Interviewer: The site has a single tryptophan, on a strand alongside helices bearing phenylalanine, methionine and aspartates. It belongs to a P-loop containing nucleoside triphosphate hydrolase protein from Plectosphaerella.

The target sequence is: MTVVRYIFINGYPGVGKLTIAKELQRLIPGSQVLDYNTMLDMIPSTMPVDSPEYNAKRSAVRGDFLDAAAQLDYTRRLTWIFTDVLYADEAGGKGAREYQTAAHARGVQFWPVVLECDEDMNEARLEMVEKFAEQREDVEGLRKIRGEKKLHSFGEGGDEELKMDVTRMMPDEAAWKIFEHMREGFVWGTAAASSS

The starting minibinder, 90 residues long, is: MPLTEEERERRRERREIKREITRIIDEGDPDVIRPLRRLFEQFADVVSDDPAEFKADSKRYLDRFDDDDLYVFYLMARVVVLHERRRRRR

In silico complex, binder last:
Amino acid sequence: MTVVRYIFINGYPGVGKLTIAKELQRLIPGSQVLDYNTMLDMIPSTMPVDSPEYNAKRSAVRGDFLDAAAQLDYTRRLTWIFTDVLYADEAGGKGAREYQTAAHARGVQFWPVVLECDEDMNEARLEMVEKFAEQREDVEGLRKIRGEKKLHSFGEGGDEELKMDVTRMMPDEAAWKIFEHMREGFVWGTAAASSS
Amino acid sequence: MPLTEEERERRRERREIKREITRIIDEGDPDVIRPLRRLFEQFADVVSDDPAEFKADSKRYLDRFDDDDLYVFYLMARVVVLHERRRRRR
Repeated sequence: MTVVRYIFINGYPGVGKLTIAKELQRLIPGSQVLDYNTMLDMIPSTMPVDSPEYNAKRSAVRGDFLDAAAQLDYTRRLTWIFTDVLYADEAGGKGAREYQTAAHARGVQFWPVVLECDEDMNEARLEMVEKFAEQREDVEGLRKIRGEKKLHSFGEGGDEELKMDVTRMMPDEAAWKIFEHMREGFVWGTAAASSS
Repeated sequence: MPLTEEERERRRERREIKREITRIIDEGDPDVIRPLRRLFEQFADVVSDDPAEFKADSKRYLDRFDDDDLYVFYLMARVVVLHERRRRRR
């Protein structure tokens, strides 16, 4: 039970990624969370969102944090829980693969998670965050994003991706299901025992 | 078994790390403070979005960090600072 993992939690803005990640951290001794909003705060506000320059900077910041996670004996012993918002387009696919590649380069397990949520619940959760000025999208922006963009998914990409509908889940329940998903996959060893 | 010398070395390291974090926060401009506040929020229950209050609060909260949290925050804070330095050079 001391296996180091990279856990990648993807979902639309306001869906509850950080709250779920913190609950998961409580279940995994020796784990640490890195929330994507910390990385986005390092991108100049003058840079147009989704421009090639924006996407390149986002990758550079992500790479710096991934390098730090892998650099020292101490950080290498931690399980890392990353949150991000990555879509099914070229930039999003590249970003998702950056987490996967970082895990594989170290020989640690990669556990991708996609949080699915009904539009109304996602909006309600986002509005809760808006009261505290802690988020980057308003409800109208979220509606546009959800209507135009699908979340990135690895599908059959060799790692056991968990797609999980959190519409009716409390954060601790969602975290527990992610934890159980990894425990069952590890116990059976199906990915490691399969010739692929 | 732990030794007294080992304990003294850990205490020195902890003091140095706290001093370095304090310097980073005190000297940080908005481009450094903004992501540091978000990062700090992962370690503390309540963190002000006002930079002056964050600077004051963070010093108090640093005393509450266990050694693991303190070290992780320090390493991530260094990423923020190093990235900001590279950005300014470009």

How do they meet?

Designer: Through the binder's second and fourth helices, with its M76 against the target's L34, F65 and that tryptophan, W80. Every structure and outcome here is computed, not measured. Each mutant is compared with the reference, the best design so far.

Interviewer: What does Q42D+Y71E+M76I+H83R do?

Designer: The predicted effect is strongly negative. In the reference, binder Q42 hydrogen-bonds to the target's backbone at V33 and D35, and binder H83 lies against the target's M42, K57, A60 and V61 while bonding to D64. The mutant has no reliable placement, so no single substitution can be blamed.

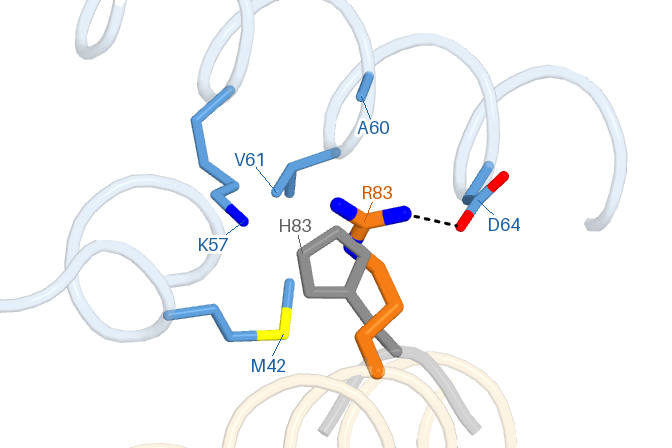
H83R near target M42, K57, V61 and D64, with the old side chain gray, the new one orange and target residues blue. The close-ups each come from a single predicted structure, whose polar contacts are dashed; only those that persist from model to model count as bonds in the text.

Interviewer: And M76F+H83R?

Designer: It has a large negative predicted effect. The phenylalanine keeps the methionine's partners and adds target A68. The arginine forms a salt bridge with target D64 but leaves K57 and A60. These plausible contacts don't explain the drop.

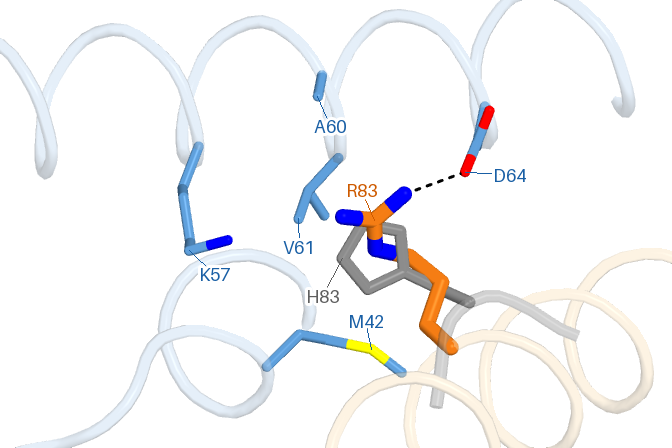
H83R beside target M42, K57, A60, V61 and D64.

Interviewer: How about V72A+H83Q?

Designer: Negative, in the prediction. The glutamine hydrogen-bonds to target K57 and D64, but the smaller alanine lets go of target Y74, and binder R34 and P35 lose packing on the target's D41 and M42 respectively.

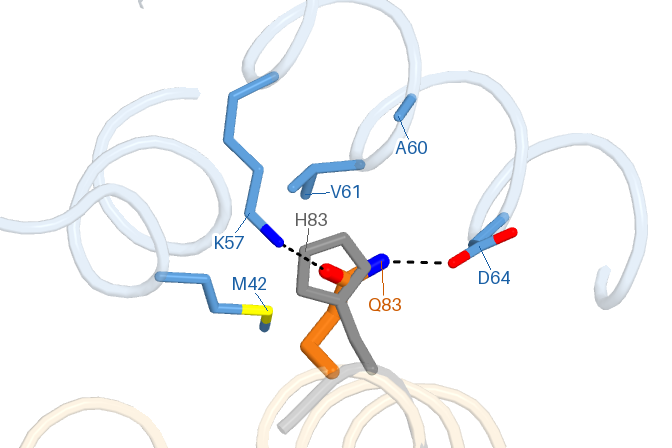
H83Q among target M42, K57, V61 and D64.

Interviewer: What happens with E41K+V80R?

Designer: The predicted effect is sharply negative. The binder's position 41 loses its backbone hydrogen bond to target K22, and the pose shifts. The arginine still touches target M42, though a long, charged side chain may suit that greasy spot poorly.

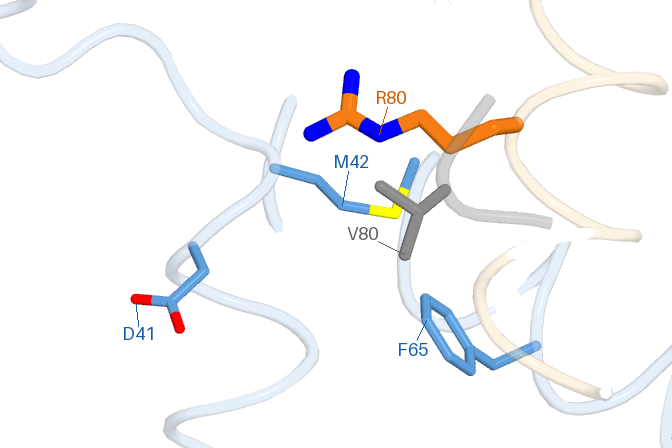
V80R near target D41, M42 and F65.

Interviewer: And P35E+Y71F?

Designer: The prediction is negative. Glutamate gives up the proline's packing on target D41 and M42, perhaps repelled by the aspartate. The binder docks differently, its phenylalanine meeting target Q32 where the tyrosine met target Y74.

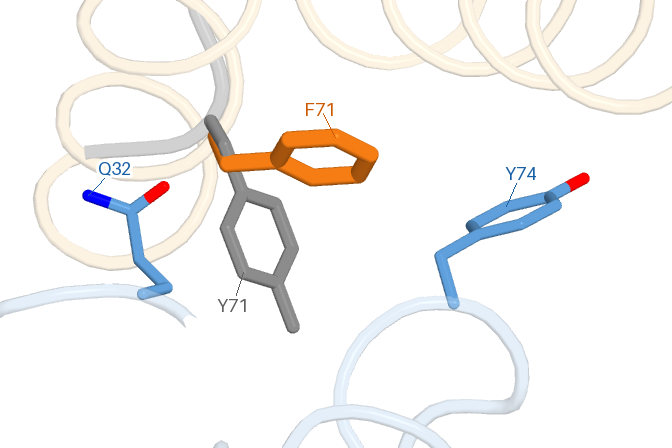
Y71F near target Q32 and Y74, with the old binder laid onto the new pose.

Interviewer: What about R34F+R38Y?

Designer: A strongly negative effect is predicted. Binder R38 makes a salt bridge with target D41 and a hydrogen bond to the backbone of target E134. Tyrosine only grazes D41, the phenylalanine finds no lasting partner, and the pose moves. This acidic patch probably prefers a positive charge.

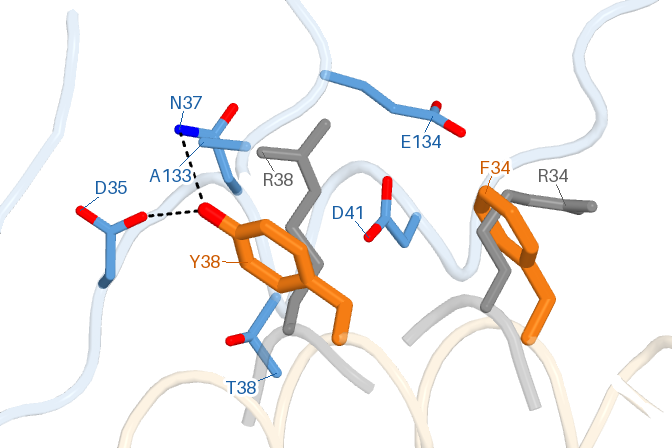
R38Y and R34F near target N37, T38, D41 and E134.

Interviewer: How does E41M+D68P fare?

Designer: Its predicted effect is heavily negative, with no dependable pose. Proline cannot reproduce the hydrogen bond from binder D68's side chain to target Y74 and may disturb the fourth helix, but the methionine could contribute too.

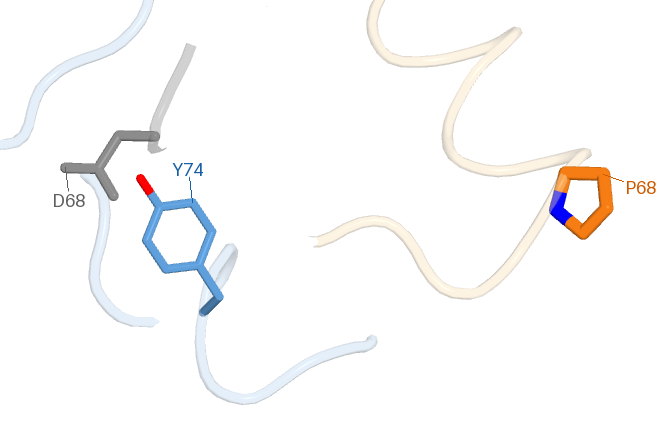
D68P near target Y74, with the mutant laid onto the earlier pose.

Interviewer: And R34E+P35K+R37M+V79L?

Designer: The computed effect is very negative, and the docking is uncertain. Glutamate replaces an arginine beside target D41, inviting repulsion, while leucine adds bulk where binder V79 fits against target D64 and F65. Both are only possible causes.

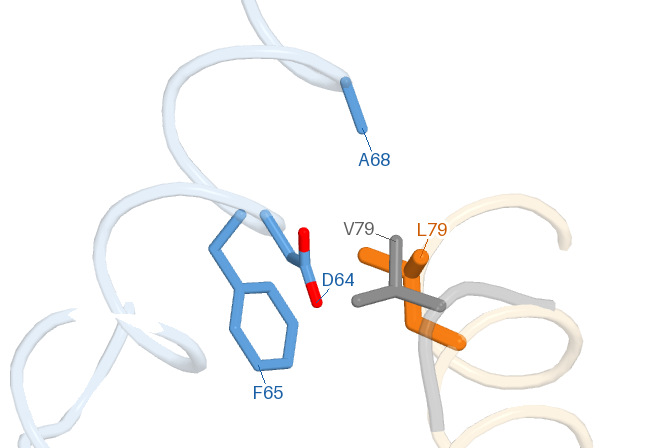
V79L beside target D64, F65 and A68.

Interviewer: What does F43V+D69N+Y71R+V79F give?

Designer: A large negative predicted effect, again without a trustworthy pose. The binder loses the rings that rest on target Q32 and Y74, and its new phenylalanine might crowd target F65.

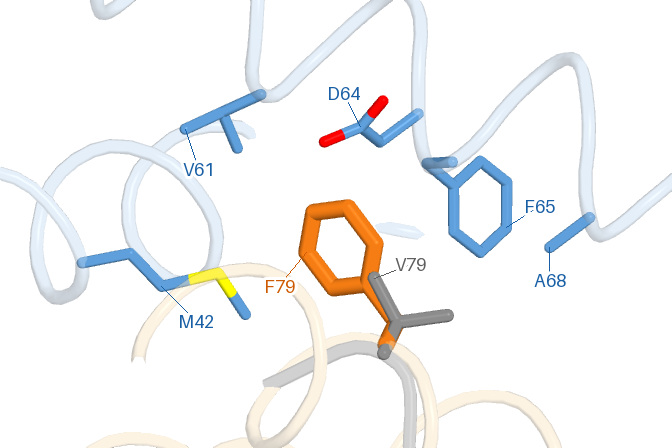
V79F near target M42, V61, D64, F65 and A68.

Interviewer: And D69T+V80A?

Designer: The predicted effect is negative. Threonine, like the aspartate, only brushes target Q32. Alanine hardly reaches target M42, which valine packs against, and the binder slides. That suggests the binder's position 80 needs some nonpolar bulk.

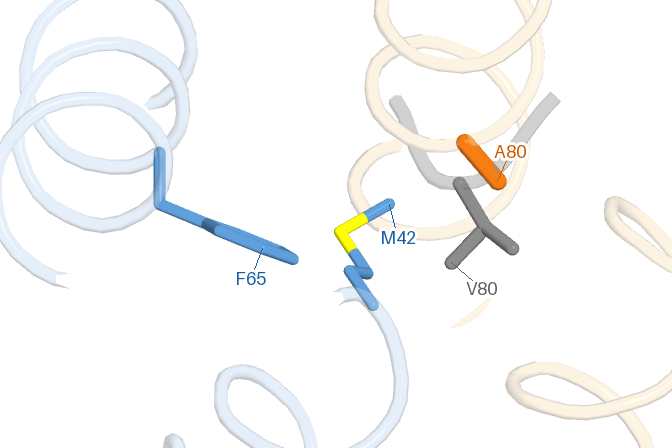
V80A near target M42 and F65.

Interviewer: What about Y71A+L82K?

Designer: The predicted effect is positive, and this mutant becomes the reference. The leucine has no steady partner, whereas lysine packs on target D64 and takes over the salt bridge from binder R86. That pairing may outweigh the alanine's lost contact with target Y74, though neither substitution is tested alone.

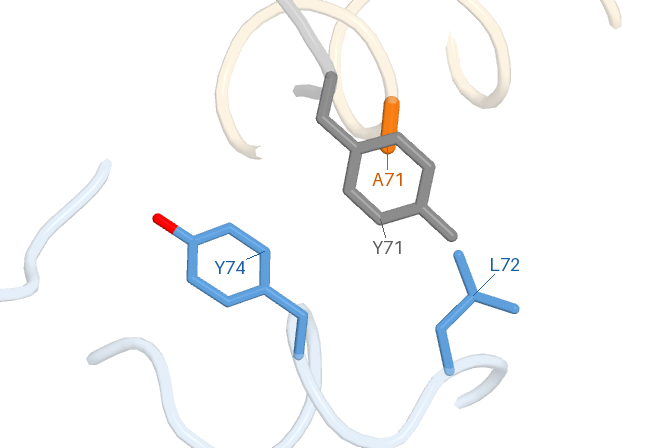
Y71A near target L72 and Y74.

Interviewer: From there, V72A+M76K?

Designer: Positive in the prediction, so both are carried forward. Lysine leaves target W80, but keeps its carbon chain on target F65 and hydrogen-bonds to the backbone of target V33. Alanine trades target Y74 for Q32 and W80. The pose shifts, bringing the first helix's E13 and I17 onto target Y74 while binder P35 loses its contacts. V72A also appears in an earlier, lower-ranked mutant, so its value may depend on its neighbours.

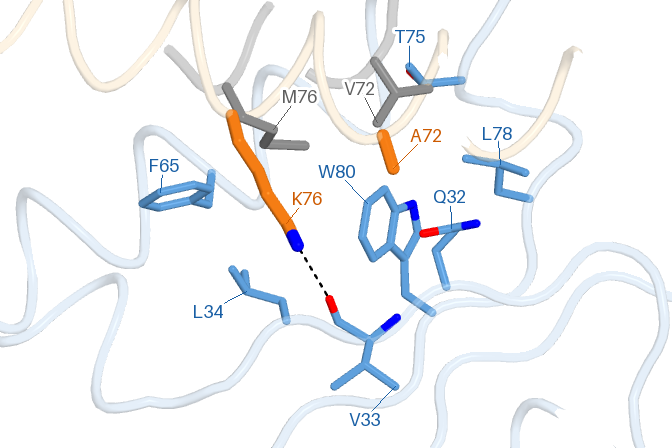
M76K and V72A near target Q32, V33, F65 and W80.

Interviewer: And F43E+D68R?

Designer: The prediction turns strongly negative. The binder's position 43 hardly touches target Q32 either way, so losing the ring may matter more to its own fold. Arginine abandons the aspartate's packing on target L78 and only skims G30. Binder Q42 also loses a hydrogen bond to target T38.

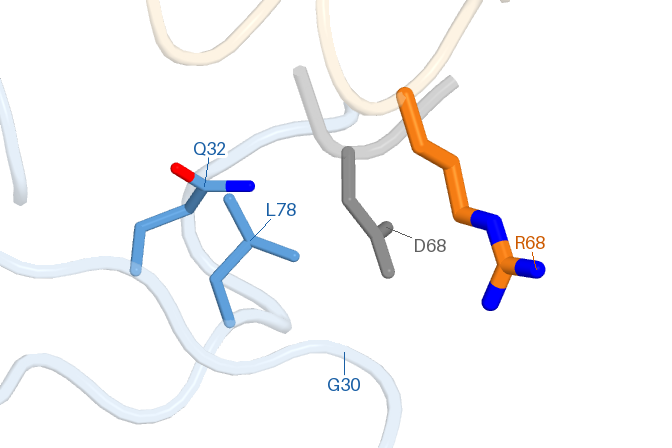
D68R near target G30, Q32 and L78.

Interviewer: How does P35F+A71V+H83Q+E84L do?

Designer: It has a positive predicted effect and becomes the reference. Phenylalanine restores packing on target D41 and M42. Valine extends the alanine's contact with target Y74 to T75 and L78. Glutamine swaps the histidine's bond to the backbone of target M42 for bonds to K57 and D64, and the leucine has no steady partner. Glutamine makes those same bonds in the first V72A mutant, so they alone don't ensure a gain.

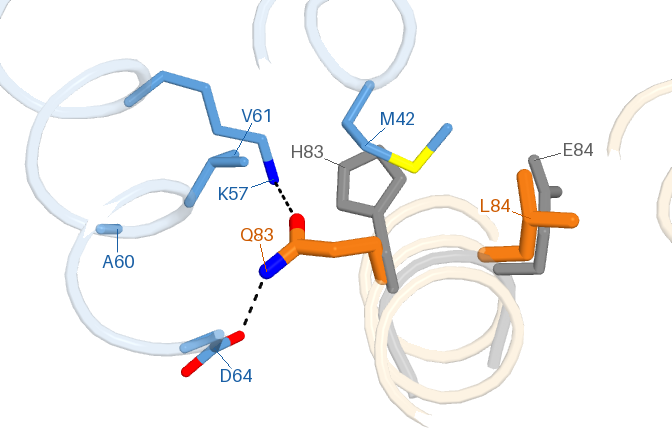
H83Q and E84L near target M42, K57, V61 and D64.

Interviewer: What about I17V+L75V?

Designer: A negative effect is predicted. Binder L75 spans the target's F65, A68, A69, T75 and W80, and the shorter valine misses A69 and T75, probably underfilling the hollow. Binder V17 keeps target Y74 and adds L72, but the pose shifts, and binder F35 and R38 lose their respective packing and salt bridge at target D41.

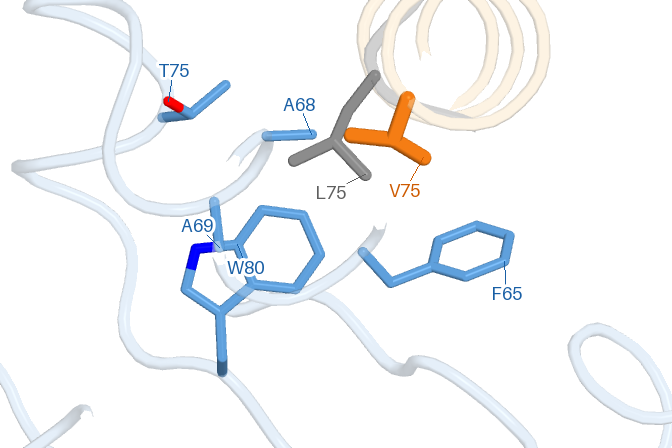
L75V among target F65, A68, A69, T75 and W80.

Interviewer: And R10Q+E13R+F35V+D69V?

Designer: Here the computed effect is negative. Glutamine removes a like charge near target R77, but E13R sacrifices the salt bridge to it. Binder V35 scarcely reaches target D41, and binder V69 cannot make the aspartate's hydrogen bond to target Q32. Any of these losses could matter.

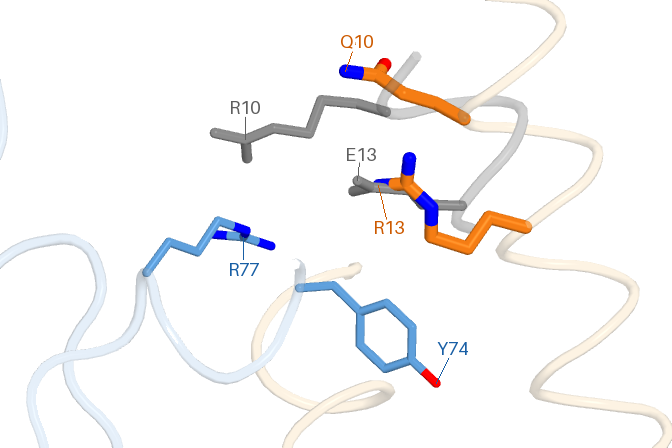
E13R and R10Q near target Y74 and R77.

Interviewer: What does E13Q+V71D+Q83L+R86H do?

Designer: The predicted effect is strongly negative, and no convincing pose emerges. The substitutions remove charges that pair with target R77 and D64, and the amide that bonds to target K57 and D64. They also put an acid where valine meets target Y74 and L78. Their shares can't be separated.

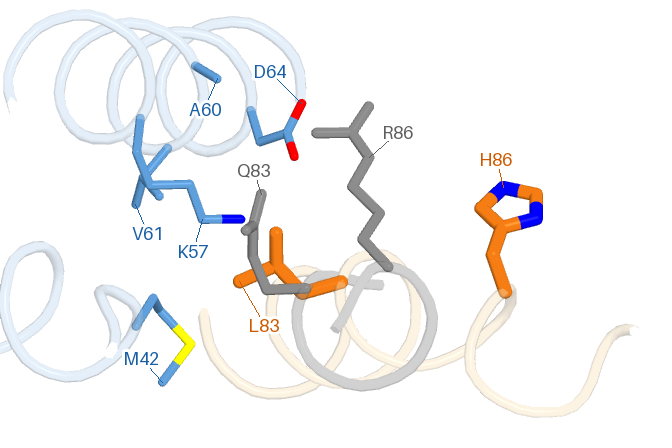
Q83L and R86H near target M42, K57, V61 and D64, with the mutant laid onto the earlier pose.

Interviewer: Which design comes out best?

Designer: The one carrying P35F+Y71V+V72A+M76K+L82K+H83Q+E84L. Relative to the start, the predicted effect is strongly positive, and its interface is modelled with confidence.

Its sequence is: MPLTEEERERRRERREIKREITRIIDEGDPDVIRFLRRLFEQFADVVSDDPAEFKADSKRYLDRFDDDDLVAFYLKARVVVKQLRRRRRR

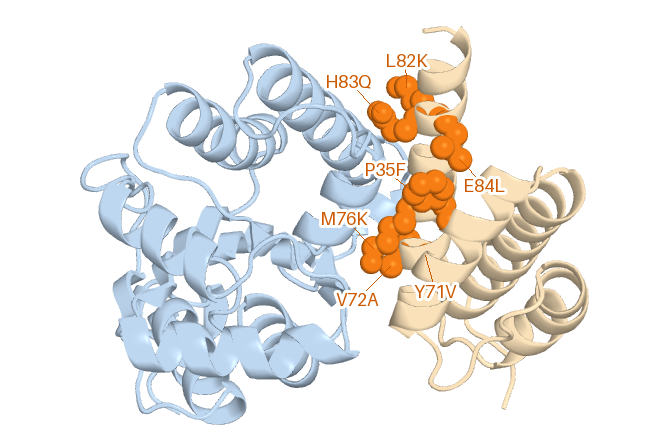
The final complex, with the target pale blue, the binder pale orange and side chains that differ from the start as orange spheres.

Interviewer: So what does this target want from a binder?

Designer: The predictions favor a fourth helix with closely fitted nonpolar side chains: L75 in the hollow by target F65 and W80, a small A72 against target W80, and valines at 71, 79 and 80 on the target's L78, F65 and M42 respectively. Binder K76 combines packing with a hydrogen bond to the target's backbone.

Around that core they favor matched polar groups: binder K82, Q83 and R86 at target D64, binder R38 at target D41, binder E13 at target R77, and binder D69 at target Q32. Binder F35 covers target M42, and binder I17 rests on target Y74.

They disfavor mutants that shrink the binder's 75 or 80, enlarge 79, put arginine at 80 or 83, replace D68 with proline or arginine, or bring acids near target D41. Because the substitutions all come in groups, these preferences remain inferences.